# Side-chain swaps in a minibinder for a DUF1737 protein

The target is a bacterial protein containing a DUF1737 domain. Its site is an exposed β-strand with neighbouring loops, and the binder is a 91-residue miniprotein.

Target sequence: MDHTTERLRYILLTAPNGDELAARVSEALDEGYELYGSPAITFDGEHMLVAQAVVLPAYAAGRYRRP

Starting binder: SKIKSDKEIIEAAKEEMQEIKRIVAEEAGISEEDVEVAVTVERDKNGGYSFTLTLDVKNDDELEFSEELLDKIHKKSMEVIKAMAKAIAES

Predicted starting complex, target first:
Amino acid sequence: MDHTTERLRYILLTAPNGDELAARVSEALDEGYELYGSPAITFDGEHMLVAQAVVLPAYAAGRYRRP
Amino acid sequence: SKIKSDKEIIEAAKEEMQEIKRIVAEEAGISEEDVEVAVTVERDKNGGYSFTLTLDVKNDDELEFSEELLDKIHKKSMEVIKAMAKAIAES
């Protein structure tokens, strides 16, 4: 998350394990993001990746653009 | 032995990233040029790696994504991550 744009609408964070993912998610929460959906796991045949999406509150959970 | 660069890994997911741009542009009624999708790759000392995918929309700070659009973005973002993981496994 370092040096990225602070007002991104959607971010998919991944990490090689749950502890590192939790740290990355915690940083995003401190910046005002909220969790989107459930964590996911993927495996490439050798390495595990865990993932969690986060979104800015103004764009979360099906909020639709107002006229 | 040869290790793929971050650029080569990201290139393997280029089509999936373009599809995210098309989905957002079509569903939100904006130009693909206004949709920014970026990915970074970070490697750790133990051979593990992390990807970060980010999405933003230029020139429309008031545009909000519906839950349906967010779900499509999320599903395609997972395809990007899988394509990059496959590229690393093939190195």

The binder's second strand pairs with the target strand from Arg9 to Thr14, while its second helix covers target Tyr10, Leu12 and Tyr36. All structures and effects described here come from computer prediction, not measurement.

Each candidate carries swaps in the reference, the best binder so far, and is compared with it. Residues belong to the binder unless marked as the target's.

## Tryptophan in place of Asp61, glutamine in place of Ser66

Both positions lie in a loop, where Asp61 grazes target Arg9 and Tyr59 and Ser66 has no lasting contact. In which direction does this pair push predicted binding?

Nowhere; it stays about level. Trp61 only brushes the target and Gln66 finds no partner, so the added bulk apparently goes unused.

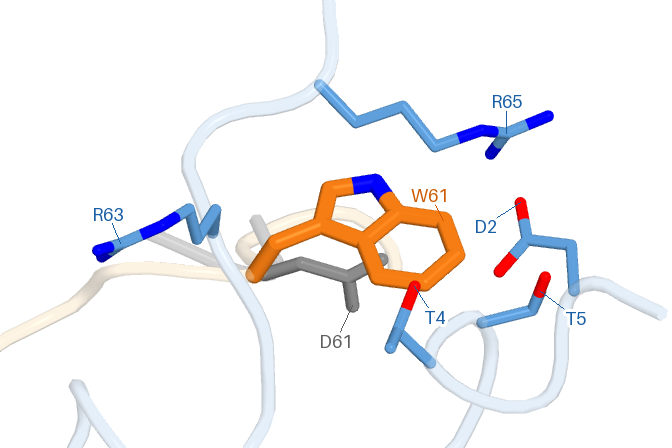
Tryptophan (orange) in place of Asp61 (gray, from the old binder laid onto the new pose), with target residues including Arg63 and Arg65 in blue. In every panel, a dashed line is a polar contact in that particular model; the text counts only contacts that most of the models share.

## Tryptophan in place of Glu64, lysine in place of Glu67

Glu64, in the loop, rests against target Tyr59, and Glu67, in the second helix, skims target Tyr36 and Ala61. Do these swaps leave predicted binding unchanged?

Yes, essentially. Trp64 meets target Ala58 and Gly62 through Tyr64, while Lys67 stays peripheral. Glu42 loses its salt bridge to target Arg24, so gains and losses may cancel.

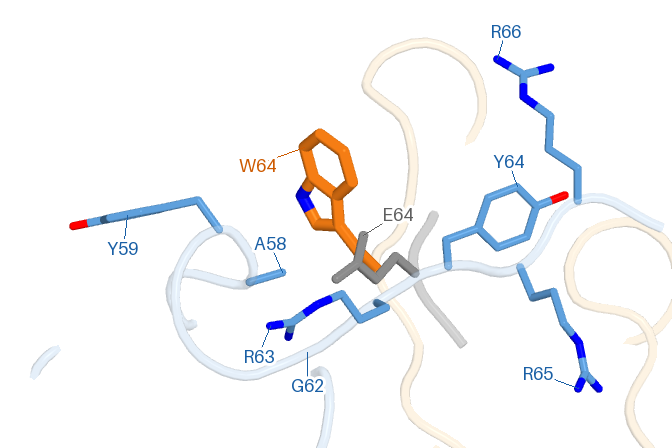
Tryptophan in place of Glu64, with target Ala58, Tyr59 and Gly62 through Arg66.

## Serine in place of Tyr49, threonine in place of Ser66

Tyr49, on the second strand, leans on target His47 and Leu49, while Ser66 lacks a partner. Would you expect these swaps to push affinity up or down?

Neither, the prediction suggests. Ser49 makes only glancing contacts and Thr66 nothing lasting, so the aromatic ring seems dispensable here.

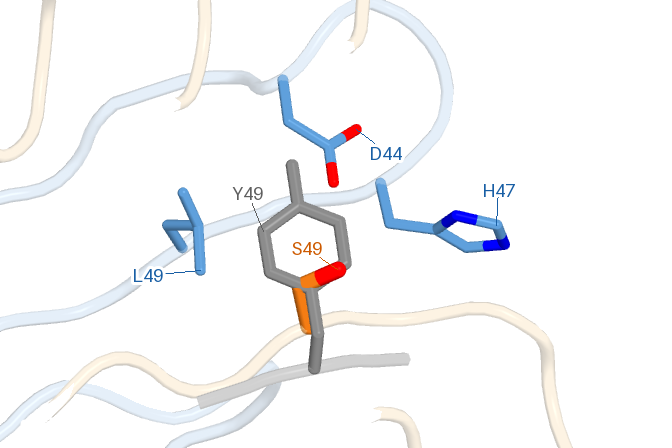
Serine in place of Tyr49, with target Asp44, His47 and Leu49.

## Serine in place of Thr52, valine in place of Ala85

Thr52, on the second strand, grazes target Ile11 through Leu13. Ala85, in the second helix, brushes target Asp44 and Leu49. Does this candidate lose or gain predicted affinity?

It loses predicted affinity, although Ser52 hydrogen-bonds to target Arg24 and Val85 meets target Asp44. Leu55 loses its side-chain packing with target Tyr10. Serine favors strands less than threonine, and valine favors helices less than alanine, so either could be responsible.

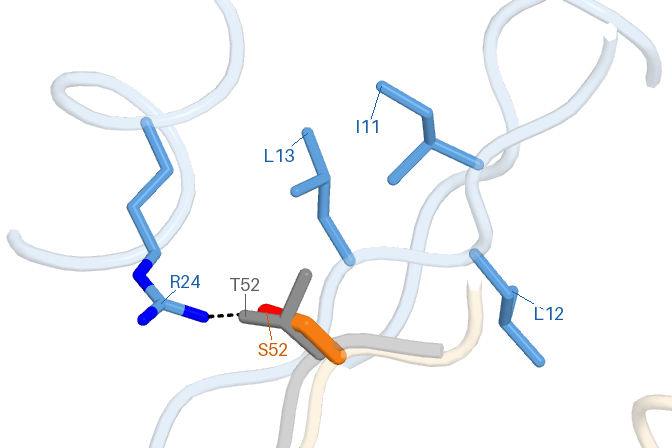
Serine in place of Thr52, with target Ile11, Leu12, Leu13 and Arg24.

## Arginine in place of Leu53, isoleucine in place of Glu64

Leu53, in the middle of the second strand, lies against target Tyr10 and pairs its backbone with target Leu12. Glu64 rests on target Tyr59. In which direction do these swaps push computed binding?

Sharply downward. Arg53 keeps leucine's contacts and Ile64 reaches target Tyr59 through Gly62, though the Glu42 salt bridge disappears. The contacts hardly explain such a fall. Burying a charge at position 53 is a plausible cause, but neither swap is tested alone.

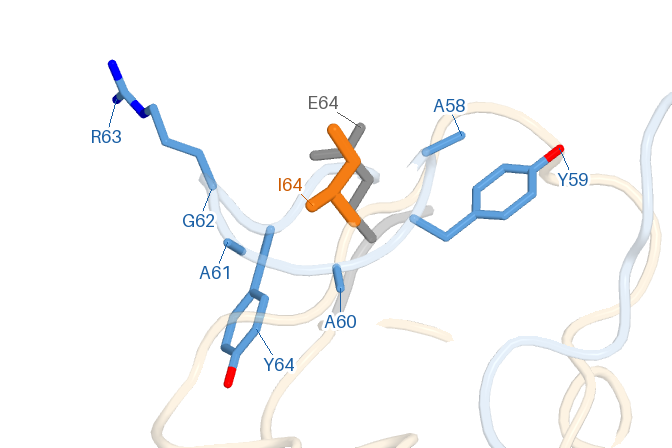
Isoleucine in place of Glu64, with target Ala58 through Tyr64.

## Alanine in place of Glu90

Glu90 ends the second helix without any persistent target contact. Does the swap leave predicted binding unchanged?

Yes, near enough. Ala90 also stays clear of the target, which probably explains why the lost charge matters little.

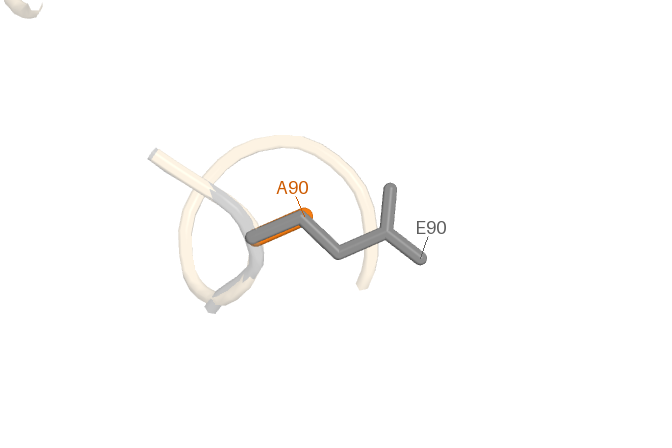
Alanine in place of Glu90, with no target residue close enough to draw.

## Alanine in place of Gly48

Gly48, at the start of the second strand, only skims target Pro16 and His47. What is your view: does alanine push predicted affinity up or down?

Up. Ala48 nestles against both residues, while Met78 gains contact with target Ala40, Ala85 with target Asp44, and Glu64 with target Ala61. The methyl group probably fills a small gap and may steady the backbone. This candidate becomes the reference.

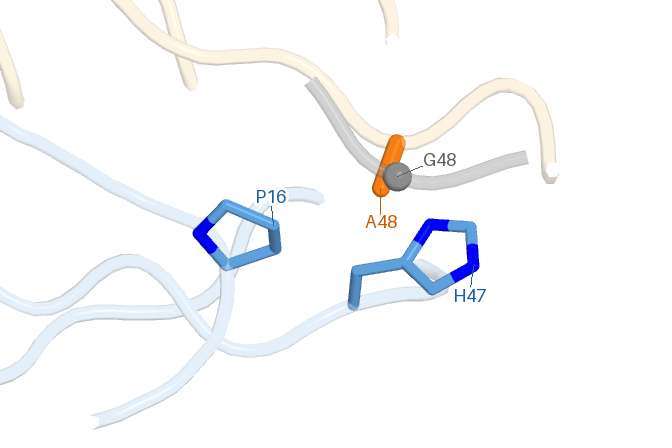
Alanine in place of Gly48, with target Pro16 and His47.

## Threonine in place of Ile81

Ile81, in the second helix, presses against target Leu12 and Thr14. Can you tell whether this candidate loses or gains predicted affinity?

It is predicted to lose affinity. Thr81 scarcely reaches those residues, and Ala89 loses a backbone hydrogen bond to target Asp44. A smaller, polar side chain probably leaves this greasy patch poorly covered.

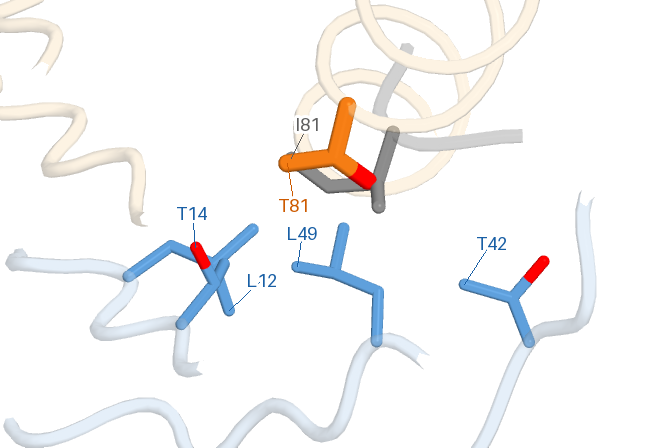
Threonine in place of Ile81, with target Leu12, Thr14, Thr42 and Leu49.

## Histidine in place of Ala89

Ala89, near the end of the second helix, hydrogen-bonds backbone to backbone with target Asp44. In which direction does histidine push modelled binding?

Downward. His89 still hydrogen-bonds to the backbone of target Asp44 and lies against it and target Gly45. The ring may crowd this loop, though the contacts show no clear cause.

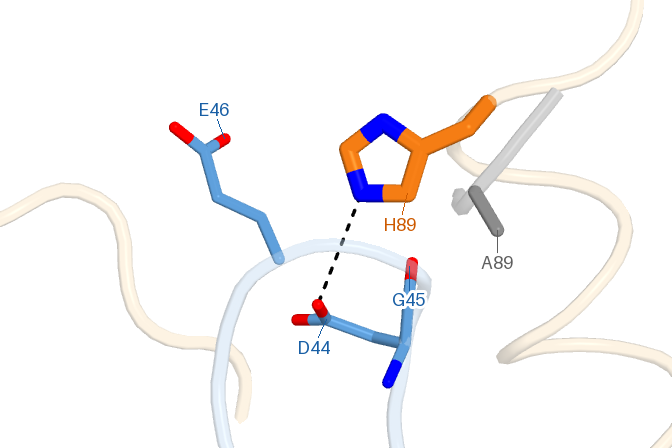
Histidine in place of Ala89, with target Asp44, Gly45 and Glu46.

## Glycine in place of Asp60

Asp60, in the loop after the second strand, makes a backbone hydrogen bond to target Arg9. Does glycine leave predicted binding unchanged?

Yes, roughly. Gly60 keeps the bond, which evidently needs no side chain. Glu64 and Phe65 lose contact with target Tyr59 at little apparent cost.

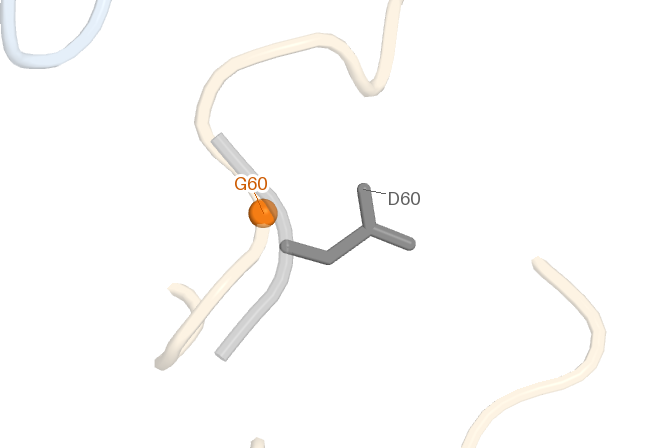
Glycine in place of Asp60, with no target residue near enough to show.

## Phenylalanine in place of Leu70

Leu70, in the second helix, sits against target Tyr36. Do you think phenylalanine pushes predicted affinity up or down?

Neither direction, it seems. Phe70 keeps that contact and adds target Tyr10, Val55, Tyr59 and Ala60. Leucine may already supply the hydrophobic cover that matters.

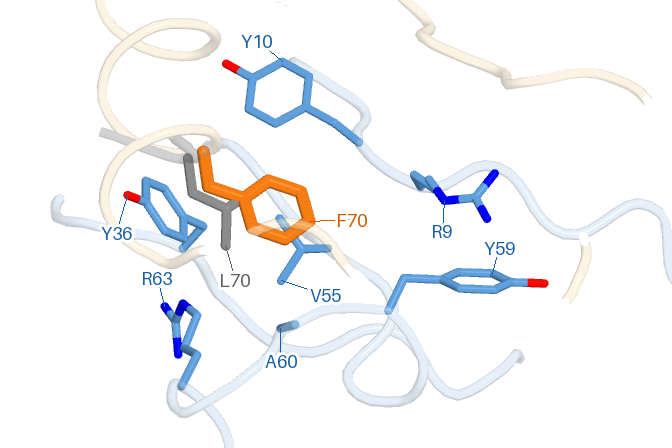
Phenylalanine in place of Leu70, with target residues including Tyr10, Tyr36, Val55 and Tyr59.

## Methionine in place of Tyr49, valine in place of Ala85

In the current reference, Tyr49 only brushes target Ala15, Pro16, Asp44 and Leu49, while Ala85 rests on target Asp44. Does this candidate lose or gain computed affinity?

Computed affinity falls. Met49 stays marginal and Val85 keeps its contact, but Ile88 and Ala89 lose their hold on target Asp44. Both candidates carrying Val85 fare worse, hinting that it displaces the helix, although it is never tested alone.

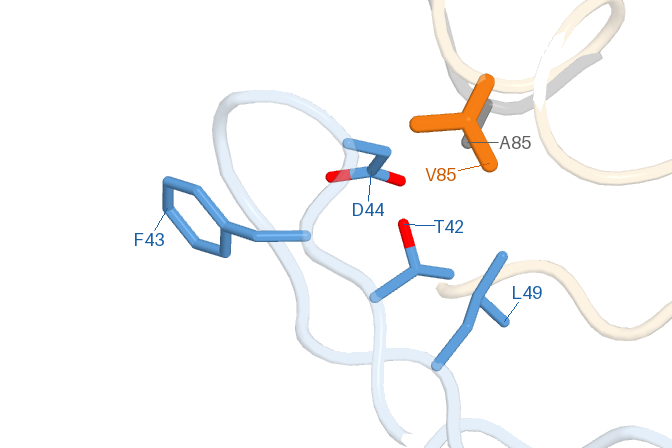
Valine in place of Ala85, with target Thr42, Phe43, Asp44 and Leu49.

## Isoleucine in place of Tyr49 and of Glu67

Tyr49 touches the target lightly, and Glu67 now hydrogen-bonds to target Tyr36. In which direction does this pair push predicted binding?

Steeply downward. Both isoleucines merely graze the target, the hydrogen bond goes, and Ala48, Met78 and Ala85 lose packing. Greasy, branched side chains may suit these edge positions poorly, but the blame cannot be divided.

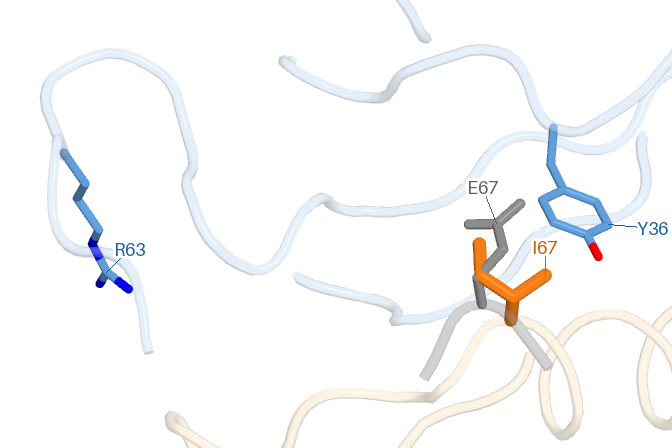
Isoleucine in place of Glu67, with target Tyr36 and Arg63.

## Threonine in place of Ser66

Ser66 now skims target Ala61 from the loop. Does threonine leave modelled binding unchanged?

Yes, more or less. Thr66 makes no lasting contact, and Glu64 parts from target Ala61. This stretch of loop seems to contribute little.

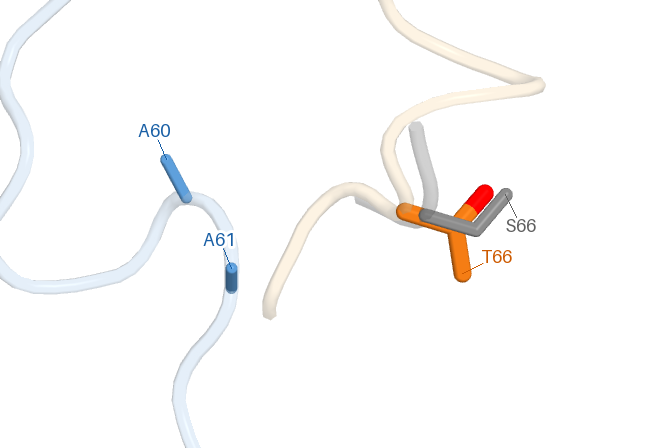
Threonine in place of Ser66, with target Ala60 and Ala61.

## Isoleucine in place of Val57, arginine in place of Glu67

Val57 ends the second strand against target Arg9, and Glu67 hydrogen-bonds to target Tyr36. Would you say these swaps push predicted affinity up or down?

Neither, apparently. Ile57 loosens its contact, Arg67 lies against target Tyr36, and Asp71 gains a hydrogen bond to that tyrosine, perhaps replacing the one from Glu67.

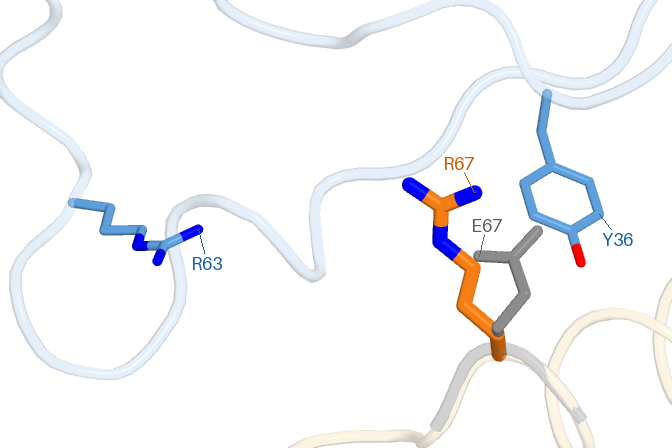
Arginine in place of Glu67, with target Tyr36 and Arg63.

## Lysine in place of Asp56, glycine in place of Asp60

Asp56, on the second strand, touches target Leu8 and forms a salt bridge with target Arg9. Asp60 bonds to that arginine through its backbone. Does this candidate lose or gain predicted affinity?

It gains predicted affinity and becomes the reference. Lys56 gives up the salt bridge but still touches target Leu8, Gly60 keeps its bond, and Asn59 gains a backbone hydrogen bond to target Glu6. Since Gly60 alone changes little, the gain points to Lys56, possibly in concert with the glycine. Lysine's charge may suit the nearby target Glu6.

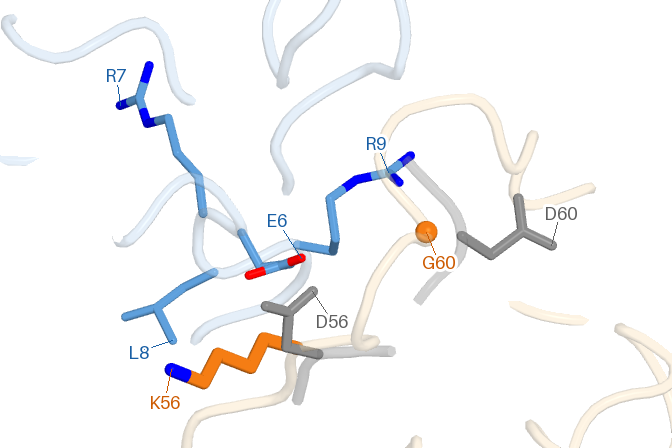
Lysine in place of Asp56 and glycine in place of Asp60, with target Glu6, Arg7, Leu8 and Arg9.

## The resulting binder

The best design carries Ala48, Lys56 and Gly60. It is predicted to bind far better than the starting binder, with a confidently modelled interface.

Final binder: SKIKSDKEIIEAAKEEMQEIKRIVAEEAGISEEDVEVAVTVERDKNGAYSFTLTLKVKNGDELEFSEELLDKIHKKSMEVIKAMAKAIAES

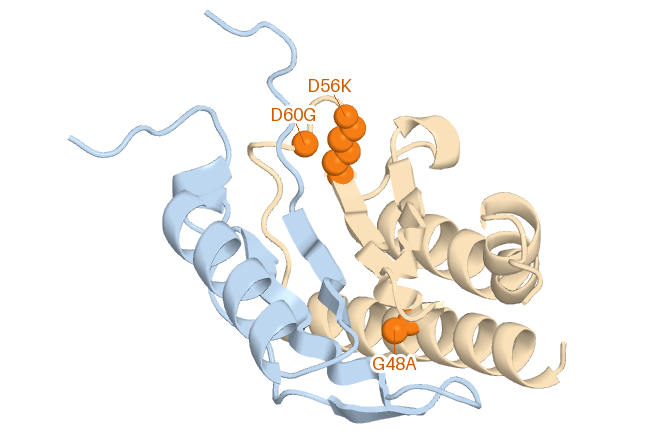
The whole final complex, with the target pale blue, the binder pale orange and the changed side chains as orange spheres.

## What this target wants

The predictions favor a strand whose backbone pairs with target Arg9 through Thr14, here through Phe51, Leu53 and Leu55. Alongside it, Leu70, Ile73, His74, Met78 and Ile81 cover the patch formed by target Tyr10, Leu12 and Tyr36. Position 81 prefers a sizeable hydrophobic side chain, and position 70 accepts leucine or phenylalanine.

At the edges, the predictions favor alanine at 48, small residues at 85 and 89 beside target Asp44, and lysine at 56 together with glycine at 60. They argue against threonine at 81 and histidine at 89. Less certainly, because these swaps come paired, they discourage arginine at 53, valine at 85, and isoleucine at 49 and 67 together. Positions 61, 66 and 90 appear tolerant, and extra contacts alone do not ensure better predicted binding.